The target is a bacterial protein containing a 4'-phosphopantetheinyl transferase domain, and the sequence used here may cover just one domain of it. The site is made of helices and adjoining loops, with aromatic and aliphatic side chains among polar and charged ones.

Target sequence: MLIGLGHDIQLIAELTTVEALKVPGIFFTNTECLYFSQSKNPLQSMAGTFSAKEALFKALAMATNFYWTDVEVRHNSRYAPYFEFYGSLAEHFQLQGWTVHLSISHSGDYVSTVVAISPQP

The binder is a nanobody (VHH), with this starting sequence: QVQLQESGGGLVQPGGSLRLSCAASGFTVGSAIMSWVRQAPGEGREWVSSIRPYSDTTYYADSVKGRFTIARDNVKNTLYLLMDSLKSDDTAVYYCARIIRFAELESWGQGTQVTVSS

Co-folded model of the target and the binder:
């Protein structure tokens, strides 16, 4: 059974005009910003991270009041993305026992992300 | 039509206090992530503080934590930034910003000048 599903597709260039994305701490954690700066394509990495958080918002039925930096996209030793949660969002997922899955793909000018929420690991 | 109007800036001595206000129209401040962002002369914009919709959960940049307080008044539809223990490097134009989620554009005020000088 799936608790939620969210998908986002993002034209990377559209994000270059969003002034708030240029201000560290609004959408992205310091860890995320460091990851972008070390990436071969910082804008693409930033777009993937932004899109992941939008897909999460959709997977939560656009009703959950999470702050953008209470959600952090990290990468494991195989370079696969996953979420780290903080604050009340982290507590909520732990209390529910929910597992959150994330996939990010890039193609040309676009990123695409999928977030799925399942009731158990 | 979303509009944000900052006020309350001015000249203050180091150690002083100011309260900034951001009057909003076209939306309810309690329903959006609201932020204060500042820009010192010759520098990029620096995030200062944010407040979540529907709760009083607040976030602060390390440079202002313990000195600044963000708050909102849903009756007056106004966002506040209470600034204490002001330092010269707090001198900046302070902007109020509405963070938009899906498909809508971000909204910014025109800013209010805060000058901290001896």
């Amino acid at each position: 059974m799936l608790i939620g599903l969210g998908h986002d597709i993002q034209l990377i260039a559209e994000l270059t005009t969003v002034e708030a994305l240029k201000v560290p701490g609004i959408f992205f954690t310091n860890t995320e910003c460091l990851y972008f700066s070390q990436s071969k394509n910082p804008l693409q990495s930033m777009a993937g991270t932004f899109s992941a958080k939008e897909a999460l918002f959709k997977a939560l039925a656009m009703a959950t009041n999470f702050y953008w930096t209470d959600v952090e996209v990290r990468h494991n030793s195989r370079y696969a993305p996953y979420f780290e949660f903080y604050g009340s969002l982290a507590e909520h997922f732990q209390l529910q026992g929910w597992t959150v899955h994330l996939s990010i793909s890039h193609s040309g000018d676009y990123v695409s992300t999928v977030v799925a929420i399942s009731p158990q690991p | 039509q979303v509009q944000l109007q900052e006020s309350g800036g001015g000249l203050v001595q180091p150690g002083g206090s100011l309260r900034l206000s951001c009057a909003a129209s076209g939306f309810t401040v309690g329903s959006a992530i609201m932020s204060w962002v500042r820009q010192a002369p010759g520098e990029g914009r620096e995030w200062v503080s944010s407040i979540r919709p529907y709760s009083d959960t607040t976030y602060y940049a390390d440079s202002v934590k313990g000195r600044f307080t963000i708050a909102r008044d849903n009756v007056k539809n106004t966002l506040y930034l209470l600034m204490d223990s002001l330092k010269s490097d707090d001198t900046a134009v302070y902007y109020c910003a509405r963070i938009i989620r899906f498909a809508e554009l971000e909204s910014w005020g025109q800013g209010t000048q805060v000058t901290v000088s001896s």

Residues are numbered sequentially along each chain, not by an antibody scheme. All structures and changes in binding described here are computed, and none is measured. Each mutant is made from the working design, the best so far, and compared with it. At first this is the starting nanobody, which the model cannot place on the target with confidence.

Methionine in place of Ser50, in the binder's CDR2, decreases predicted affinity. It exchanges a small hydroxyl side chain for a long, nonpolar one that may need more room than is available. Neither version has a dependable position on the target, so no contact can be blamed.

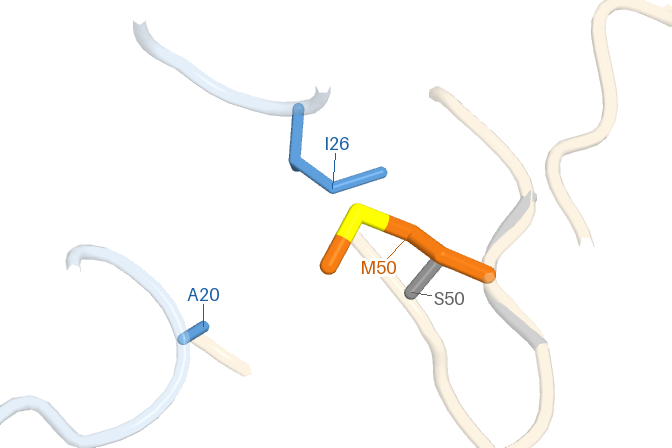
Methionine (orange) in place of Ser50 (gray), with target Ala20 and Ile26 (blue) and the old binder overlaid on the new pose. Dashes in these pictures mark polar contacts in a single prediction; the text follows the consensus of the predictions, so the two can differ.

With valine in place of Tyr54, also in CDR2, predicted affinity is essentially unchanged. A large aromatic side chain becomes a small branched one, but the complex is uncertain both before and after, which says little about the ring's role. Tyr54 stays.

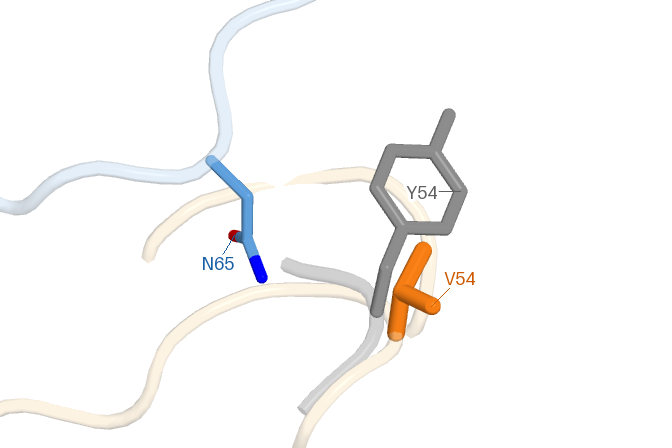
Valine in place of Tyr54, with target Asn65.

The mutant with phenylalanine in place of Tyr59 is inferior by the score. This CDR2 mutation keeps the ring and removes only its hydroxyl. That suggests a use for the polar group, although neither structure is reliable enough to identify a partner.

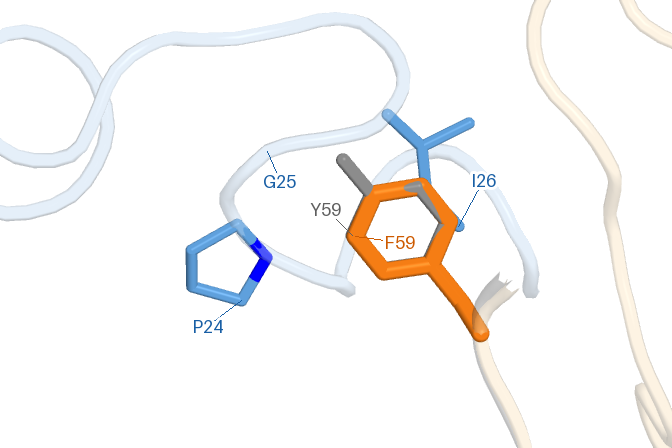
Phenylalanine in place of Tyr59, with target Pro24, Gly25 and Ile26 and the old binder overlaid on the new pose.

In CDR3, lysine in place of Arg101 is predicted to be harmful. Both residues are positively charged, so keeping the charge is evidently not enough. The placement of both binders is uncertain, and contacts cannot explain the difference.

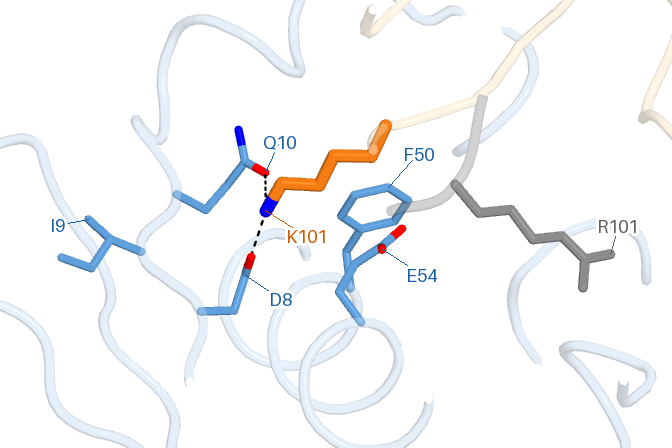
Lysine in place of Arg101, with target Asp8, Gln10, Phe50 and Glu54 and the old binder overlaid on the new pose.

Glutamine in place of Ile33, in CDR1, increases predicted affinity. The nanobody now takes up a well-defined position, with Gln33 resting against target Tyr67. Isoleucine is nonpolar and branches close to the backbone, whereas glutamine has a slim stem and an amide tip that can donate and accept hydrogen bonds. That combination plausibly suits a loop surface where rings lie beside exposed backbone. This mutant becomes the working design.

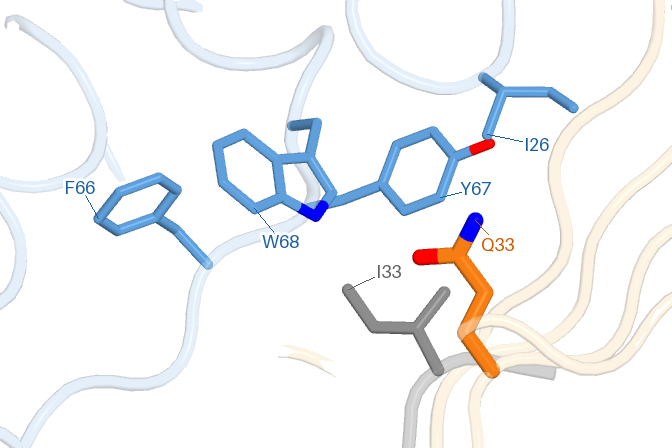
Glutamine in place of Ile33, with target Ile26, Phe66, Tyr67 and Trp68.

Proline in place of Glu106 makes the nanobody less likely to bind, by the model. This CDR3 glutamate lies along target Val18, Glu19 and Ala20 and hydrogen-bonds to the backbone of Glu19 and Ala20. A carboxylate is a good acceptor for backbone NH groups. Proline has no such acceptor in its side chain and also constrains the loop, and either could explain why the complex becomes uncertain.

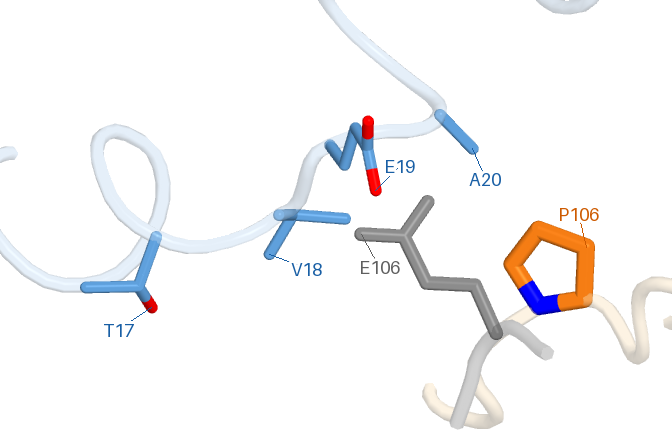
Proline in place of Glu106, with target Thr17, Val18, Glu19 and Ala20.

Predicted affinity decreases with methionine in place of Gln33. Glutamine sits against target Tyr67, while the methionine mutant has no trustworthy placement. Both side chains are unbranched and similar in size, which suggests that the polar amide matters as well as the shape.

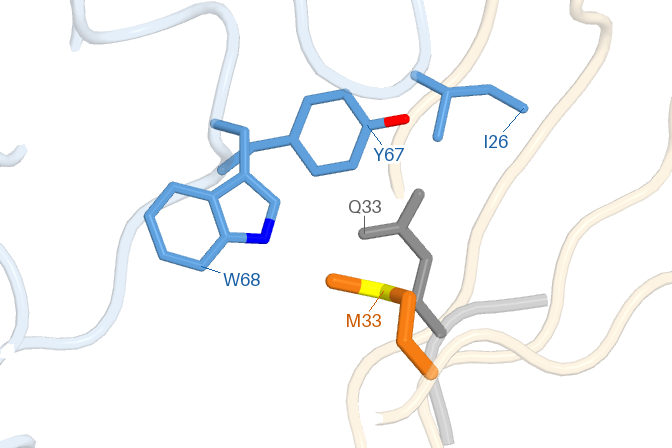
Methionine in place of Gln33, with target Ile26, Tyr67 and Trp68.

Glycine in place of Arg52, in CDR2, is predicted to be very harmful. The arginine leans on target Tyr67 and hydrogen-bonds to the backbone of target Asn65. Glycine has no side chain for either job and may also loosen the loop. The model no longer settles on a binding position.

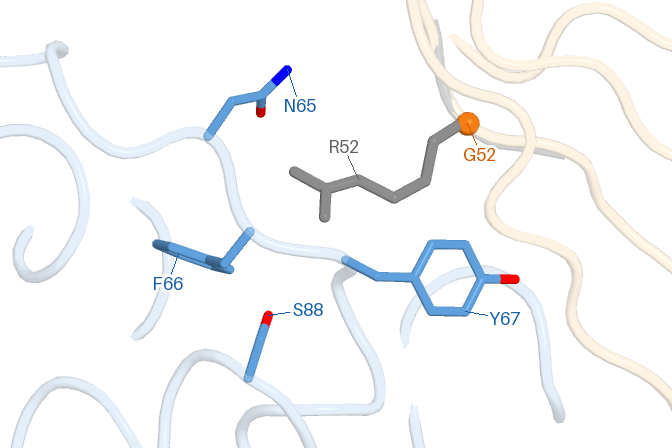
Glycine in place of Arg52, overlaid on the earlier pose, with target Asn65, Phe66, Tyr67 and Ser88.

Glutamine in place of Arg101 is predicted to be harmless, though it brings no clear gain. Either side chain lies against target Phe57 and Trp68, so this packing does not seem to require a positive charge. Together with the lysine result in the starting design, this hints that shape or a flat polar end counts for more than charge. The working design keeps Arg101.

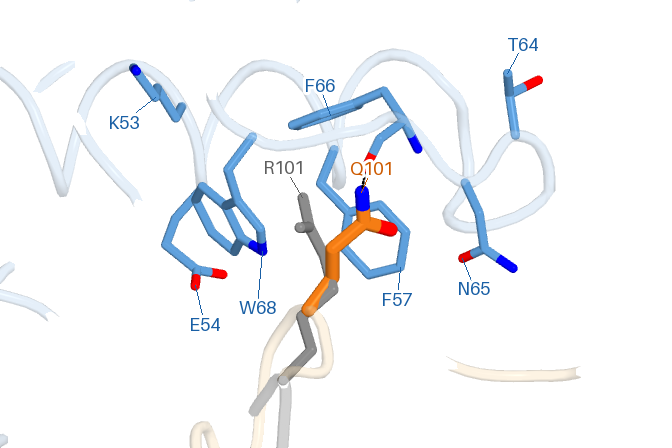
Glutamine in place of Arg101, with target Glu54, Phe57, Phe66 and Trp68.

Tyrosine in place of Gln33 is inferior by the score. The new ring still touches target Tyr67, but binder Arg52 loses its contact with that residue, and binder Tyr59 loses a hydrogen bond to target Asp70. The bulkier side chain probably keeps its own contact at the expense of the neighbouring CDR2.

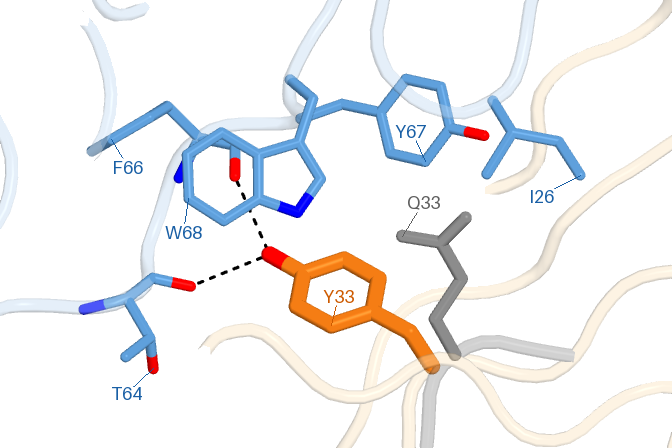
Tyrosine in place of Gln33, with target Ile26, Thr64, Phe66, Tyr67 and Trp68.

With isoleucine in place of Ser50, predicted affinity decreases sharply. The serine fits against target Tyr67 and hydrogen-bonds to it, whereas the mutant cannot be positioned reliably. Isoleucine, like methionine earlier, adds nonpolar bulk and removes the hydroxyl. The position appears to prefer a small polar residue, though these mutants do not separate size from polarity.

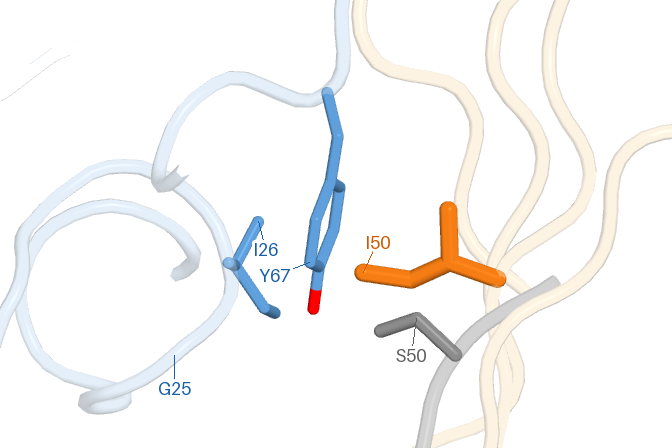
Isoleucine in place of Ser50, with target Gly25, Ile26 and Tyr67.

Glycine in place of Ile100, in CDR3, is predicted to be helpful. The isoleucine makes no consistent contact with the target, while the glycine backbone forms a hydrogen bond to target Trp68. Glycine allows backbone angles that a branched residue resists, and this may let the loop turn toward the tryptophan. Binder Val37 loses contact with target Val23, apparently an affordable cost. Gly100 joins Gln33 in the working design.

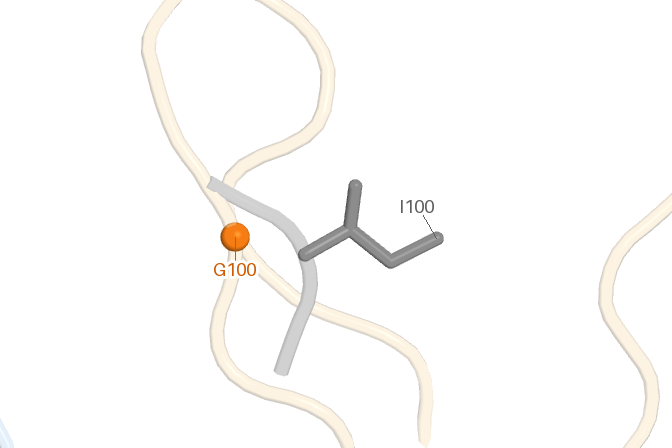
Glycine in place of Ile100, with no target residue near enough to be drawn.

The mutant with leucine in place of Gln33 is far less likely to bind, by the model. In the current working design, Gln33 hydrogen-bonds to the backbone of target Ile26 and Trp68 as well as touching Tyr67. Leucine preserves only the Tyr67 contact. Binder Arg52 shifts from target Tyr67 and Ser88 to Phe66, which binder Arg101 no longer touches. New contacts from binder Arg45 to target Val23 and from binder Ile99 to target Ala20 do not compensate. The missing amide is the likeliest cause.

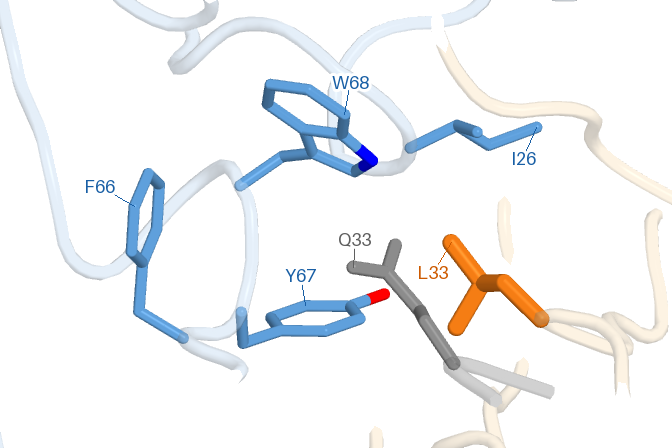
Leucine in place of Gln33, with target Ile26, Phe66, Tyr67 and Trp68.

Arginine in place of Ile99 greatly decreases predicted affinity. This CDR3 isoleucine nestles against the hydrophobic side chains of target Ile26 and Phe27. Arginine would bring a long, charged group into that patch, where shedding its water is probably costly. The resulting complex is poorly defined.

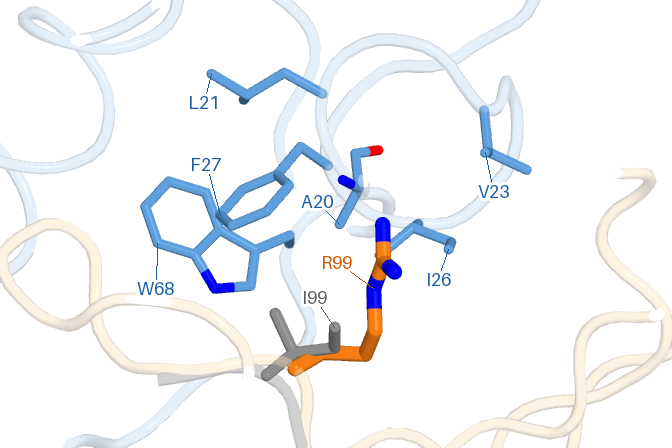
Arginine in place of Ile99, overlaid on the earlier pose, with target Ala20, Val23, Ile26, Phe27 and Trp68.

Tyrosine in place of Gln33, now with Gly100 present, is far inferior by the score. Glutamine's hydrogen bonds to the backbone of target Ile26 and Trp68 and its contact with Tyr67 give way to an uncertain placement of the whole binder. The penalty is larger than before, perhaps because glutamine does more in this background. A hydroxyl at the end of a rigid ring seems a poor substitute for its amide.

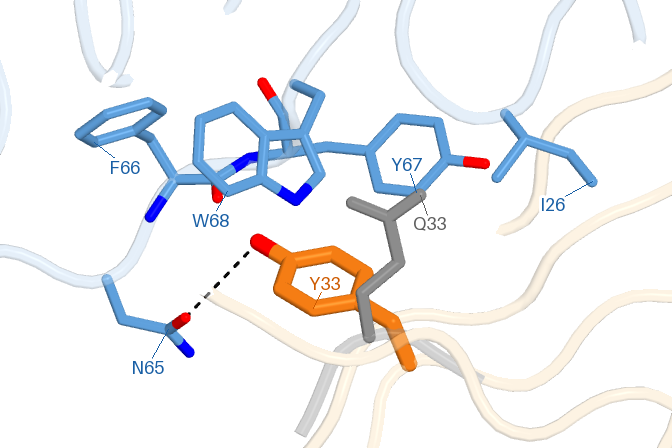
Tyrosine in place of Gln33, with target Ile26, Asn65, Phe66, Tyr67 and Trp68.

Aspartate in place of Glu106 is predicted to be very harmful. The local contacts do not explain this, since aspartate keeps the hydrogen bonds to the backbone of target Glu19 and Ala20, still touches Val18 and Glu19, and adds packing against Ala20. Farther away, binder Arg101 leaves target Phe66, and the backbone of binder Phe102 loses its hydrogen bond to target Glu54. Binder Val37 and Arg45 gain contacts with target Ile26 and Val23, respectively. The shorter side chain may hold the same anchor only by pulling CDR3 out of position.

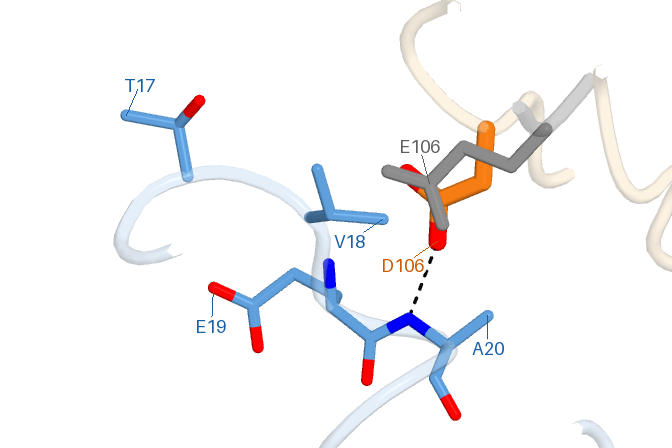
Aspartate in place of Glu106, with target Thr17, Val18, Glu19 and Ala20.

With tyrosine in place of Ser31, in CDR1, the model finds the nanobody much less likely to bind. The serine has no persistent contact with the target, yet the mutant's position becomes uncertain. No lost contact at this residue explains the result, although a large ring might disturb the loop or obstruct its approach.

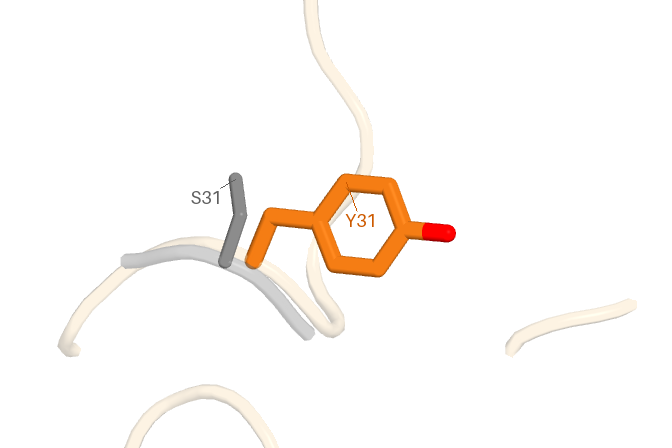
Tyrosine in place of Ser31, with no target residue near enough to be drawn.

Histidine in place of Phe102, in CDR3, greatly increases predicted affinity. Phenylalanine lies against target Glu54, Phe57, Lys58 and Met62, and its backbone hydrogen-bonds to Glu54. Histidine keeps that bond but gives up the packing, so its own contacts do not account for the gain. One possibility is that a smaller, polar ring is better tolerated beside the charged Glu54 and Lys58. His102 is carried into the working design.

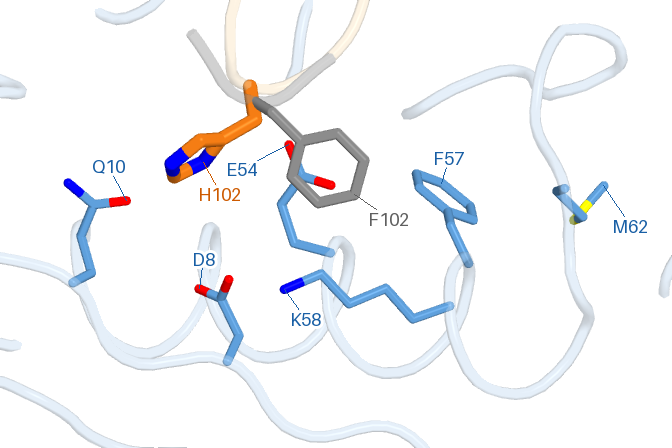
Histidine in place of Phe102, with target Asp8, Gln10, Glu54, Phe57, Lys58 and Met62.

Predicted affinity decreases steeply with serine in place of Pro53. This CDR2 proline rests on target Phe66, whereas serine hydrogen-bonds to target Asn65. Binder Tyr59 gains a contact with target Asp70, but binder Arg52 loses its salt bridge there, and binder Gln33 and Gly100 lose their hydrogen bonds to target Trp68. Proline's rigid ring probably helps set an arrangement on which the other loops also depend.

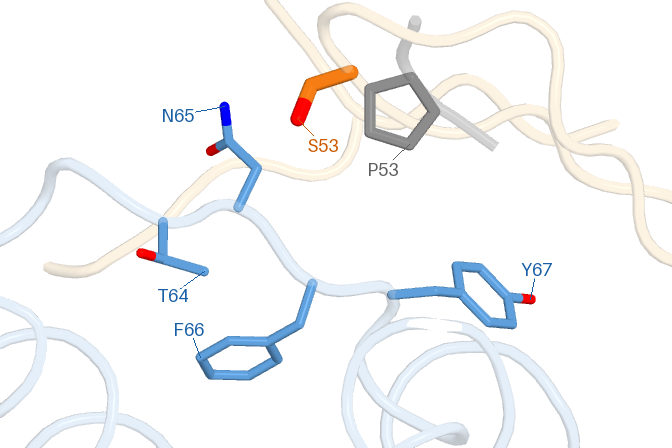
Serine in place of Pro53, with target Thr64, Asn65, Phe66 and Tyr67.

The best design of the series has glutamine in place of Ile33, glycine in place of Ile100 and histidine in place of Phe102. It is far superior to the starting nanobody by the score, and its interface is predicted with confidence.

Final sequence: QVQLQESGGGLVQPGGSLRLSCAASGFTVGSAQMSWVRQAPGEGREWVSSIRPYSDTTYYADSVKGRFTIARDNVKNTLYLLMDSLKSDDTAVYYCARIGRHAELESWGQGTQVTVSS

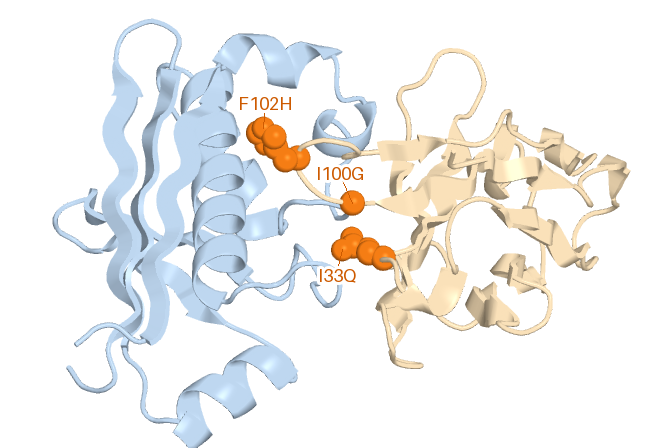
The whole final complex, with the target in pale blue, the binder in pale orange and the side chains that differ from the start as orange spheres.

The predictions favor a binder that fits closely around the target's aromatic loop of Phe66, Tyr67 and Trp68. Binder Gln33, Ser50, Arg52 and Tyr59 all meet target Tyr67. Position 33 does best with glutamine, whose amide can reach the target backbone, and position 50 with a small polar side chain. Arginine at 52 adds a salt bridge to target Asp70, tyrosine is preferred to phenylalanine at 59, and proline at 53 supplies a rigid surface for target Phe66. Binder Tyr54 touches target Thr64 and Asn65, and its tolerance of valine is tested only in the starting design.

In CDR3, the predictions favor a hydrophobic residue at 99 against target Ile26 and Phe27, glycine at 100 for a backbone hydrogen bond to target Trp68, and histidine over phenylalanine at 102 beside target Glu54. At 106 they favor glutamate's full length for reaching the backbone of target Glu19 and Ala20. Binder Arg101 lies against target Phe57, Phe66 and Trp68 and forms a salt bridge with Glu54, although glutamine serves about as well in an earlier background. Other contacts are untested by mutation: binder Leu105 covers target Val18, Phe27 and Phe50, framework Trp47 meets target Gly25 and Ile26, and framework Trp108 meets target Glu19 and Ala20.

By the model, the changes to avoid in the binder are nonpolar or aromatic residues at 33, added bulk at 31 or 50, a charged residue at 99, lysine at 101, loss of the Arg52 side chain or the Pro53 ring, and a shorter or more rigid residue at 106. Even a mutation that keeps its own contacts or adds a hydrogen bond can be disfavored when contacts in the neighbouring loops are lost.